Q: The target is a bacterial carboxymuconolactone decarboxylase-like domain-containing protein: MQPGAPAGDTPPPQPPWLSVIEHRDPQFADSYLAMRERILKDGAIPAKYKLLIGMVTDAIAAHPDGVRTLADNARAAGATEPEVTEAVEVGYLYGGTAALVMGANAFGG

The starting antibody Fv is: VH: QVQLKESGPGLVAPSQSLSITCTVSGFSLKYHLVNWVRQPPGKGLEWLGMINAVGSTDYNSALKSRLSISKDNSKSQVFLKMNSLHTDDTARYYCARQQGNALGYWGQGTTLTVSS VL: DIQMTQSPASLSASVGETVTITCRASGNLYRGLAWYQQKQGKSPQLLVYYASNLADGVPSRFSGSGSGTQYSLKINSLQPEDFGSYYCQHIADNPRTFGGGTKLEIK

Structure prediction before any mutation:
Amino acid sequence: MQPGAPAGDTPPPQPPWLSVIEHRDPQFADSYLAMRERILKDGAIPAKYKLLIGMVTDAIAAHPDGVRTLADNARAAGATEPEVTEAVEVGYLYGGTAALVMGANAFGG
Amino acid sequence: QVQLKESGPGLVAPSQSLSITCTVSGFSLKYHLVNWVRQPPGKGLEWLGMINAVGSTDYNSALKSRLSISKDNSKSQVFLKMNSLHTDDTARYYCARQQGNALGYWGQGTTLTVSS
Amino acid sequence: DIQMTQSPASLSASVGETVTITCRASGNLYRGLAWYQQKQGKSPQLLVYYASNLADGVPSRFSGSGSGTQYSLKINSLQPEDFGSYYCQHIADNPRTFGGGTKLEIK
């Protein structure tokens, strides 16, 4: 009889850039992940809005994979499509058309 | 491998309460949103509610006064409770993990019959 | 709450035909709409997400389209395995309402 499935508390897959850093300095990677958790959890700003702030930051910095990932993380934390849409529009206001092009990655392309 | 499995009582009398457990594997409830959906025999799908990654819930407006969704991240379980059952609550009950905006992963469902 | 109107409620078509199922929403979905197929006795399966993106393993004869309040699922060159029920779901906000469903029968 196959044992029951493991608990579903499996961490999400790491992004490839973090795996590269972890290979070279695992203690640094552990510290980064602990700090990331501390910053992004629910607090004075709900987690979903912190994740949208990160998404907009990545749109302005031209990081399309970060835009996609952070938008999806925000949705998992409760962000609605109007909220994601408005966050992308804020990115346009302050980052221009280039940030808007990057922000489109929030919607699967 | 993402999996969800519902377990519940099968048969319940009217006016009593339902408790169904969704046991998940292959992902963390800390990072993913889970929905509850039901389907009465021969009828369509009805969204019941959800619990998001941070533990906040929302419910079908018509059923909200009778529904409660909770989870235990450490046990990888999501719980659906429904009070004051009526025969119209007879249905197959599913839990499903949201991926992006869609329900990409579904349990097999568990049948609840509400009958005297 | 956003209300979803799916049509037709039932549809009969022959193998090789093309069919279209529609969903109308009472408000803008921001393309937050999914389509599901449910075969008799089985759990629903995702076909399309974000209005037009095919889920993995879904044949290319399926396509989704639309924006705003009106969305469609098109099935080209129907196959015998395509019969069953189809549901749209809005997922833009809560409550995440399903359409009433379309039963597709192949003749």

Where do they meet?

A: Mainly at target residues Arg75 to Thr85, where a short loop joins two helices. The heavy chain also reaches the target's proline-rich N-terminus, Glu37 and Asp42. Numbering is sequential along each chain, and antibody residues are marked heavy or light. All structures and binding effects here are computed predictions, not measurements.

Q: What happens with heavy Tyr31→Phe, heavy Gly100→Lys and light Tyr50→Phe?

A: Heavy Tyr31 rests on target Pro12, and heavy Gly100 grazes Asp72 and Arg75. Light Tyr50 hydrogen-bonds to target Arg75 and contacts Glu81 and Phe107. The variant is predicted to strengthen binding and becomes the baseline. In a shifted pose, heavy Lys100 forms a salt bridge with target Asp72, heavy Phe31 meets Pro13, and light Phe50 lies against Arg75, Phe107 and Gly108. The charge pair plausibly helps, but no substitution is isolated.

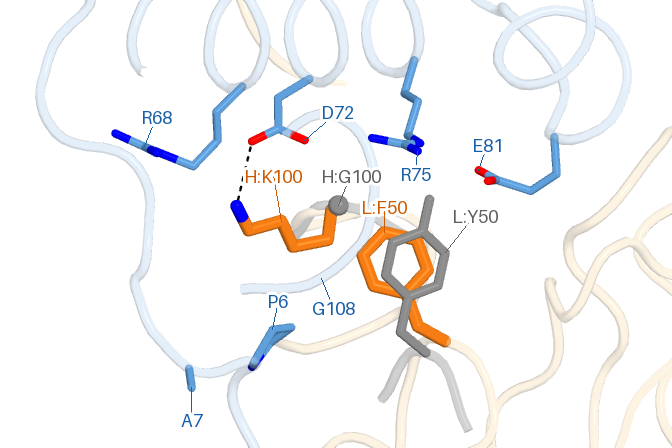
Light Tyr50→Phe and heavy Gly100→Lys, old side chains gray and new orange, with target Asp72, Arg75 and Glu81 in blue. These views use one predicted model apiece and draw its polar contacts as dashes; only those that persist from model to model count as bonds in the text.

Q: And light Leu29→Phe, Ile91→Asn and Asp93→His?

A: The first two originals brush target Glu81, the third Thr80. Predicted affinity falls sharply. The model cannot place this variant reliably, so the cause is unclear.

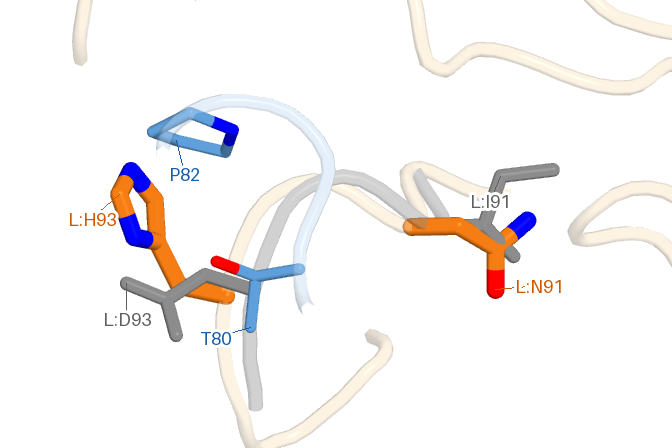
Light Asp93→His and Ile91→Asn overlaid on the baseline pose, near target Thr80 and Pro82.

Q: What about heavy Gly104→Tyr with light Tyr49→Phe and Phe50→Tyr?

A: Heavy Gly104 skims target residues 4 to 6, while light Tyr49 contacts Pro6 and hydrogen-bonds to Ala7's backbone. Light Phe50 meets target Arg75, Phe107 and Gly108. The variant comes out behind in the prediction. Light Tyr50 hydrogen-bonds to target Arg75, and heavy Lys100 to Gly108's backbone, but the other two substituted residues lack stable contacts. Loosening the target's N-terminus may contribute.

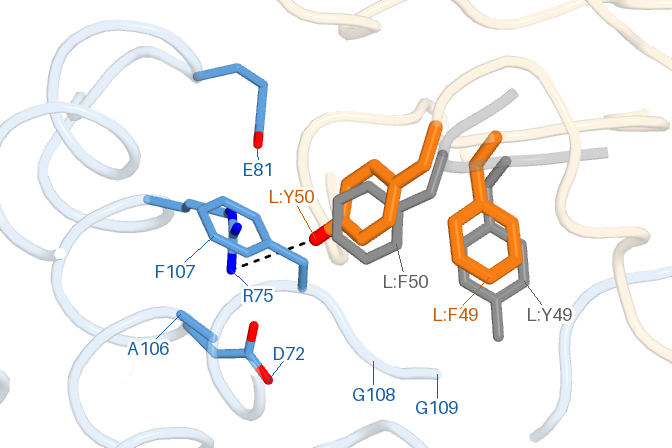
Light Phe50→Tyr and Tyr49→Phe near target Arg75, Phe107 and Gly109.

Q: Heavy Leu33→Asp and Gln98→Glu?

A: The leucine sits against target Ala76, and the glutamine hydrogen-bonds to Arg75's backbone. This variant is far less likely to bind, by the model, and has no dependable pose. Two carboxylates probably suit neither a methyl group nor a backbone carbonyl.

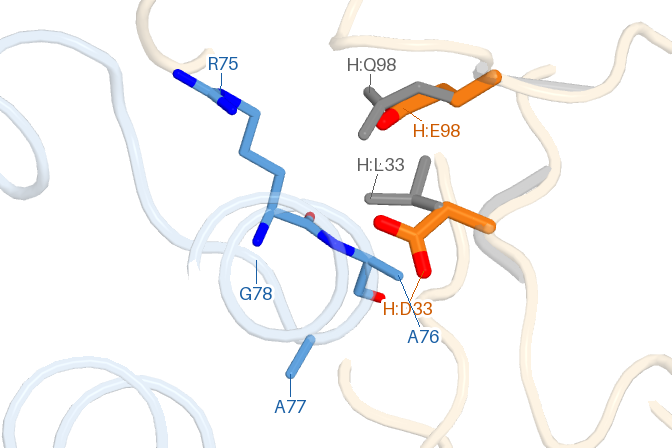
Heavy Leu33→Asp and Gln98→Glu overlaid on the baseline pose, near target Arg75 and Ala76.

Q: How about heavy Phe31→Thr with light Tyr30→Thr and Ala92→Asn?

A: Heavy Phe31 touches target Pro13, light Tyr30 covers Pro82 and Thr85, and light Ala92 shares a backbone hydrogen bond with Glu81. The predicted effect is strongly negative. No trustworthy pose emerges; removing two aromatic rings from proline surfaces may be costly.

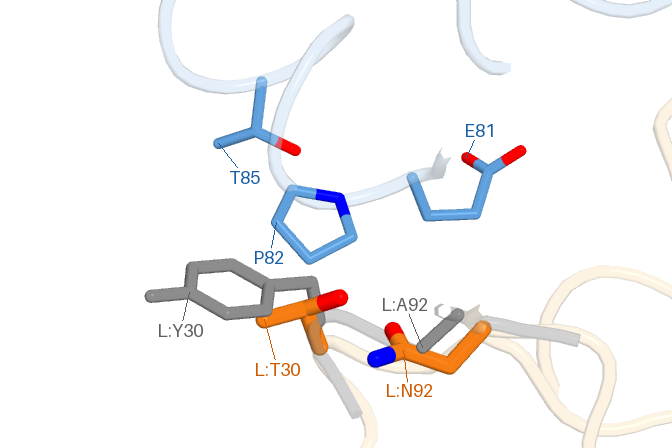
Light Ala92→Asn and Tyr30→Thr near target Glu81, Pro82 and Thr85.

Q: Light Gly32→Asp, Asp93→Ser and Arg96→Tyr?

A: The originals lightly touch target Glu81, Thr80 and Ala79, respectively. The set is predicted to weaken binding greatly, leaving the pose uncertain. Repulsion between the new aspartate and target Glu81 is one possible cause.

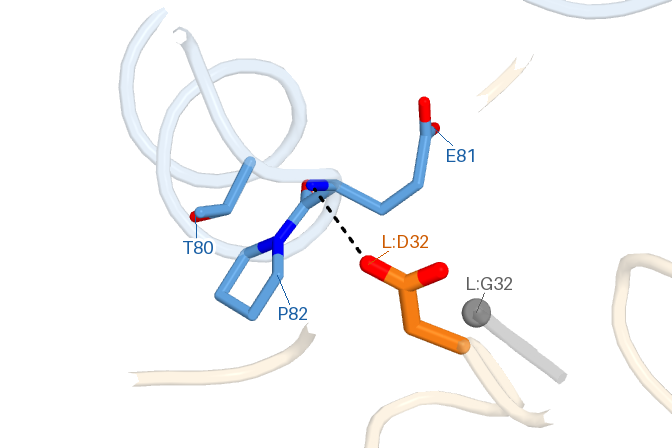
Light Gly32→Asp near target Thr80, Glu81 and Pro82.

Q: What do heavy Phe31→Tyr and Gln99→Tyr do?

A: The phenylalanine contacts target Pro13; the glutamine lies against Pro6 and Asp9 and hydrogen-bonds to Thr10. Predicted affinity rises, and both substitutions join the baseline. Heavy Tyr99 keeps target Pro6 and Asp9, heavy Tyr31 only grazes Ala76, and heavy Asn101 gains a hydrogen bond to Ala79's backbone. A ring at heavy position 99 may suit the proline, though the pair shares the credit.

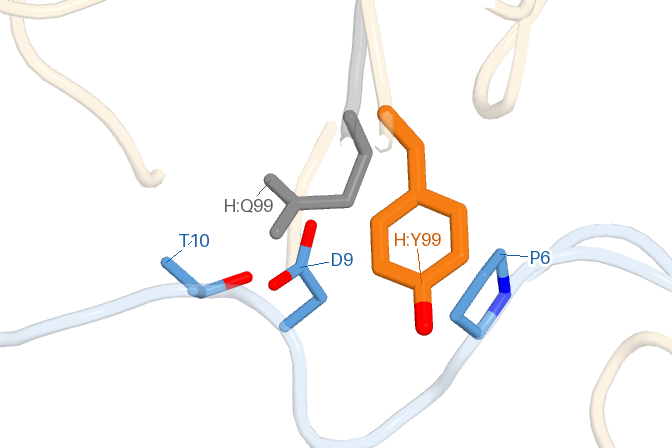
Heavy Gln99→Tyr near target Pro6, Asp9 and Thr10.

Q: And heavy Leu33→Trp with Gln98→Asp?

A: The originals hold target Ala76 and Arg75's backbone. The variant comes out far behind in the prediction. The pose moves, the tryptophan scarcely engages, the aspartate finds no lasting partner, and heavy Lys100 loses its salt bridge. Tryptophan may be too bulky, and aspartate lacks glutamine's hydrogen-bond donor.

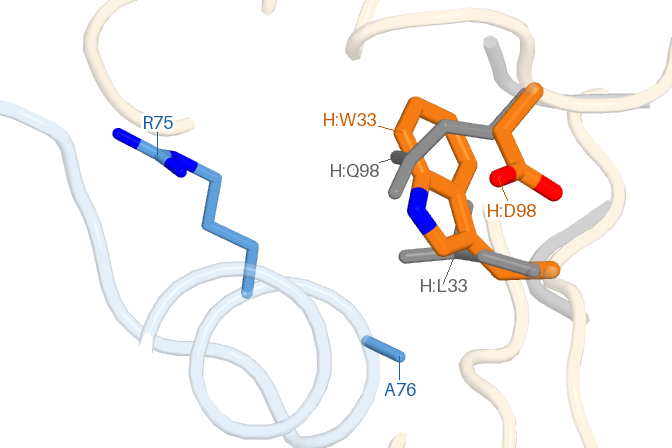
Heavy Leu33→Trp and Gln98→Asp near target Arg75 and Ala76, with the baseline overlaid on the variant's pose.

Q: Light Tyr49→His?

A: This framework tyrosine now just brushes target Gly109. The predicted effect is negative. Histidine makes no stable contact, the pose shifts, and heavy Asn101 loses its bond to target Ala79. The tyrosine may support the interface indirectly.

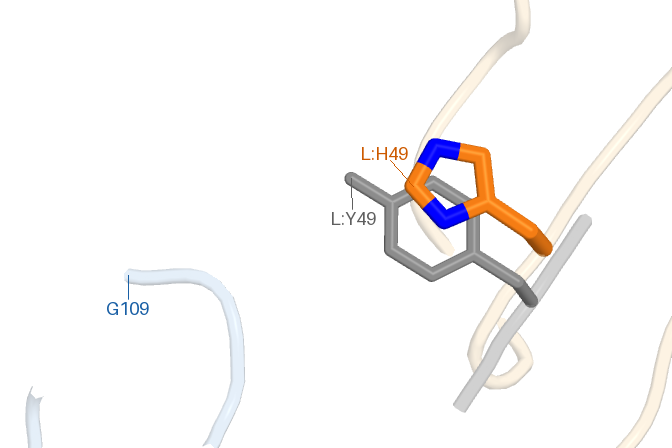
Light Tyr49→His near target Gly109.

Q: What about heavy Gly104→Ala with light Phe50→Tyr and Asp93→Ser?

A: Heavy Gly104 grazes target Ala5; light Phe50 contacts Arg75, Glu81 and Phe107; light Asp93 meets Thr80. Predicted affinity falls. The alanine reaches target Pro6, the tyrosine trades packing for a hydrogen bond to Arg75, and the serine hardly reaches Thr80. The lost packing may outweigh the gains.

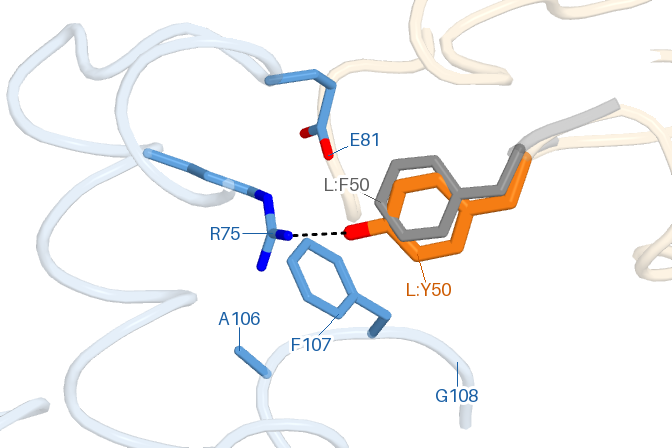
Light Phe50→Tyr near target Arg75, Glu81 and Phe107.

Q: Heavy Val54→Phe?

A: The valine leans on target Asp42. Predicted binding is essentially unchanged, so the baseline keeps valine. The ring reaches target Lys41, Ala47, Leu51 and Ala77, and the contacts do not explain why this brings no gain.

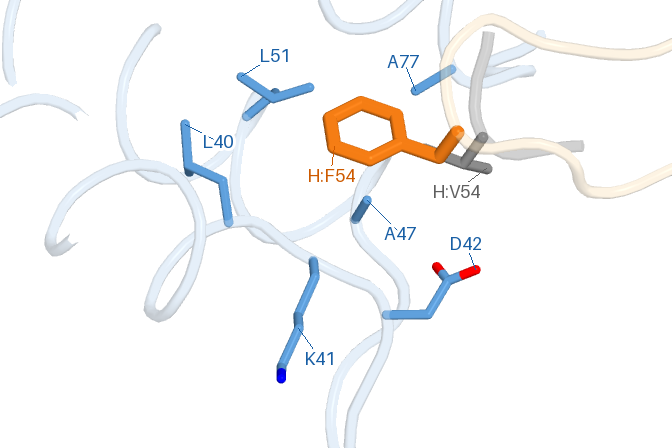
Heavy Val54→Phe near target Lys41, Asp42, Ala47, Leu51 and Ala77.

Q: And heavy Gly104→His?

A: The glycine only skims target Ala5. The substitution is predicted to weaken binding. Histidine contacts target Pro6, while heavy Asn101 loses its bond to Ala79. Glycine's flexibility may matter to this loop, consistent with the tyrosine and alanine variants.

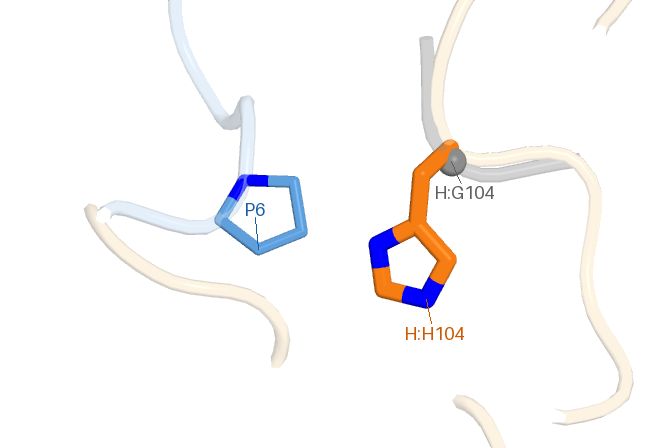
Heavy Gly104→His near target Pro6.

Q: How do heavy Asn52→Met and Asn101→Tyr fare?

A: Heavy Asn52 hydrogen-bonds to target Ala77's backbone. Heavy Asn101 touches target Arg75 and bonds to Glu81 and Ala79's backbone. By the model, the variant is much less likely to bind. Its placement is unresolved, but larger side chains probably cannot reproduce these close polar contacts.

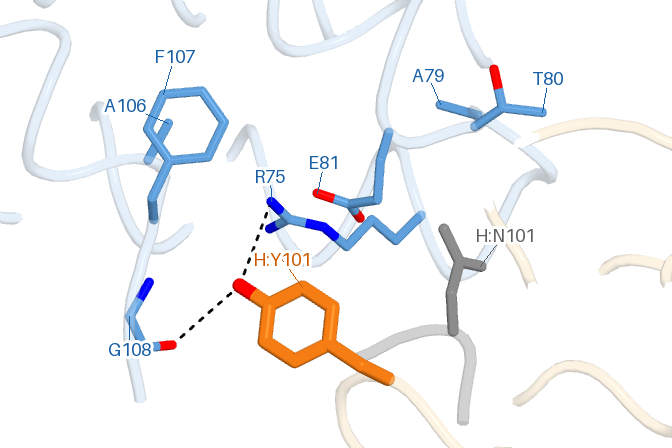
Heavy Asn101→Tyr near target Arg75, Ala79 and Glu81.

Q: Heavy Ala53→Leu and Gln98→Val?

A: The alanine touches target Ala76 and shares a backbone hydrogen bond with it; the glutamine bonds to Arg75's backbone. The pair comes out behind in the prediction. Leucine preserves alanine's contacts, but valine loses glutamine's bond, and heavy Lys30 loses its salt bridge to target Glu37. The missing amide is a plausible cause.

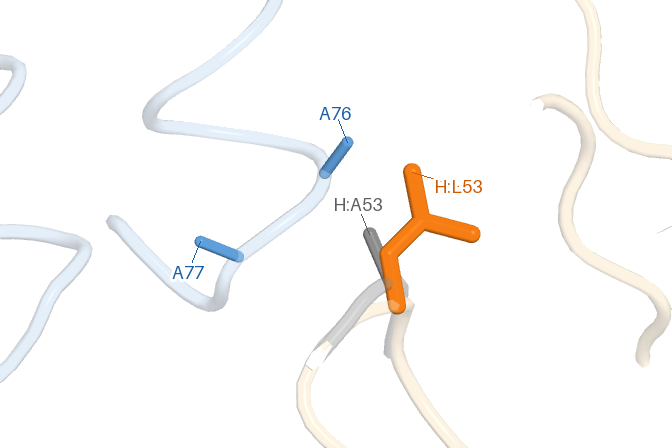
Heavy Ala53→Leu near target Ala76 and Ala77.

Q: And light Ile91→Ser?

A: The isoleucine makes marginal contact with target Glu81. The predicted effect is positive, and serine enters the baseline. Its backbone hydrogen-bonds to that of target Glu81, perhaps because a smaller side chain allows a closer approach. Heavy Lys100 gains contacts with target Gly108 and Gly109. Heavy Asn101 loses its hydrogen bonds, so the one to target Ala79 seems dispensable.

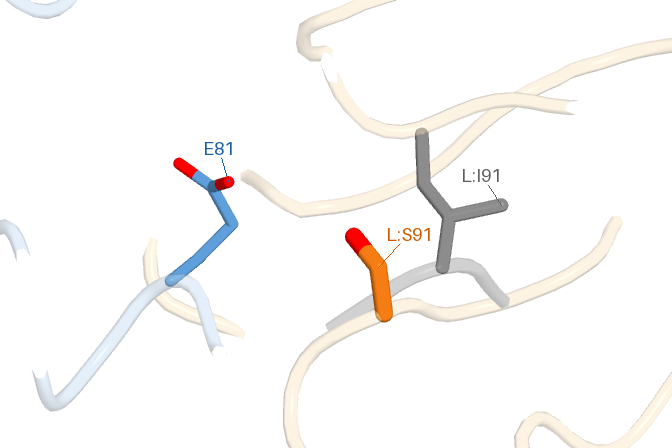
Light Ile91→Ser near target Glu81.

Q: Which design is best overall?

A: The one carrying heavy Gln99→Tyr and Gly100→Lys with light Tyr50→Phe and Ile91→Ser, which is far ahead of the start in the prediction: VH: QVQLKESGPGLVAPSQSLSITCTVSGFSLKYHLVNWVRQPPGKGLEWLGMINAVGSTDYNSALKSRLSISKDNSKSQVFLKMNSLHTDDTARYYCARQYKNALGYWGQGTTLTVSS VL: DIQMTQSPASLSASVGETVTITCRASGNLYRGLAWYQQKQGKSPQLLVYFASNLADGVPSRFSGSGSGTQYSLKINSLQPEDFGSYYCQHSADNPRTFGGGTKLEIK

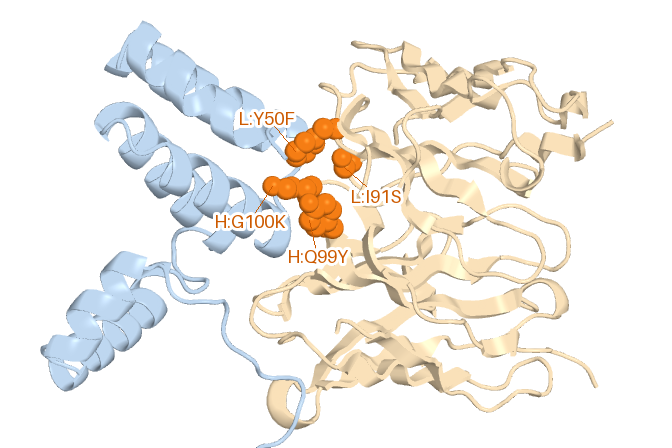
The final complex, target pale blue and antibody pale orange, with side chains that differ from the start as orange spheres.

Q: What does this target want from a binder?

A: The predictions favor hydrogen bonds to the target backbone: heavy Gln98 to Arg75, heavy Ala53 to Ala76, heavy Asn52 to Ala77 and a small light Ser91 to Glu81. Around these, they favor a positive heavy Lys100 facing target Asp72, a medium hydrophobic heavy Leu33 on Ala76, and aromatic rings at heavy Tyr99 and light Tyr30, Tyr49 and Phe50.

They disfavor acids at heavy 33 and 98 or light 32, enlarging heavy Asn52 and Asn101, and replacing heavy Gly104. Most of these preferences come from grouped substitutions; those for light Ser91, light Tyr49 and heavy Gly104 have support from single ones.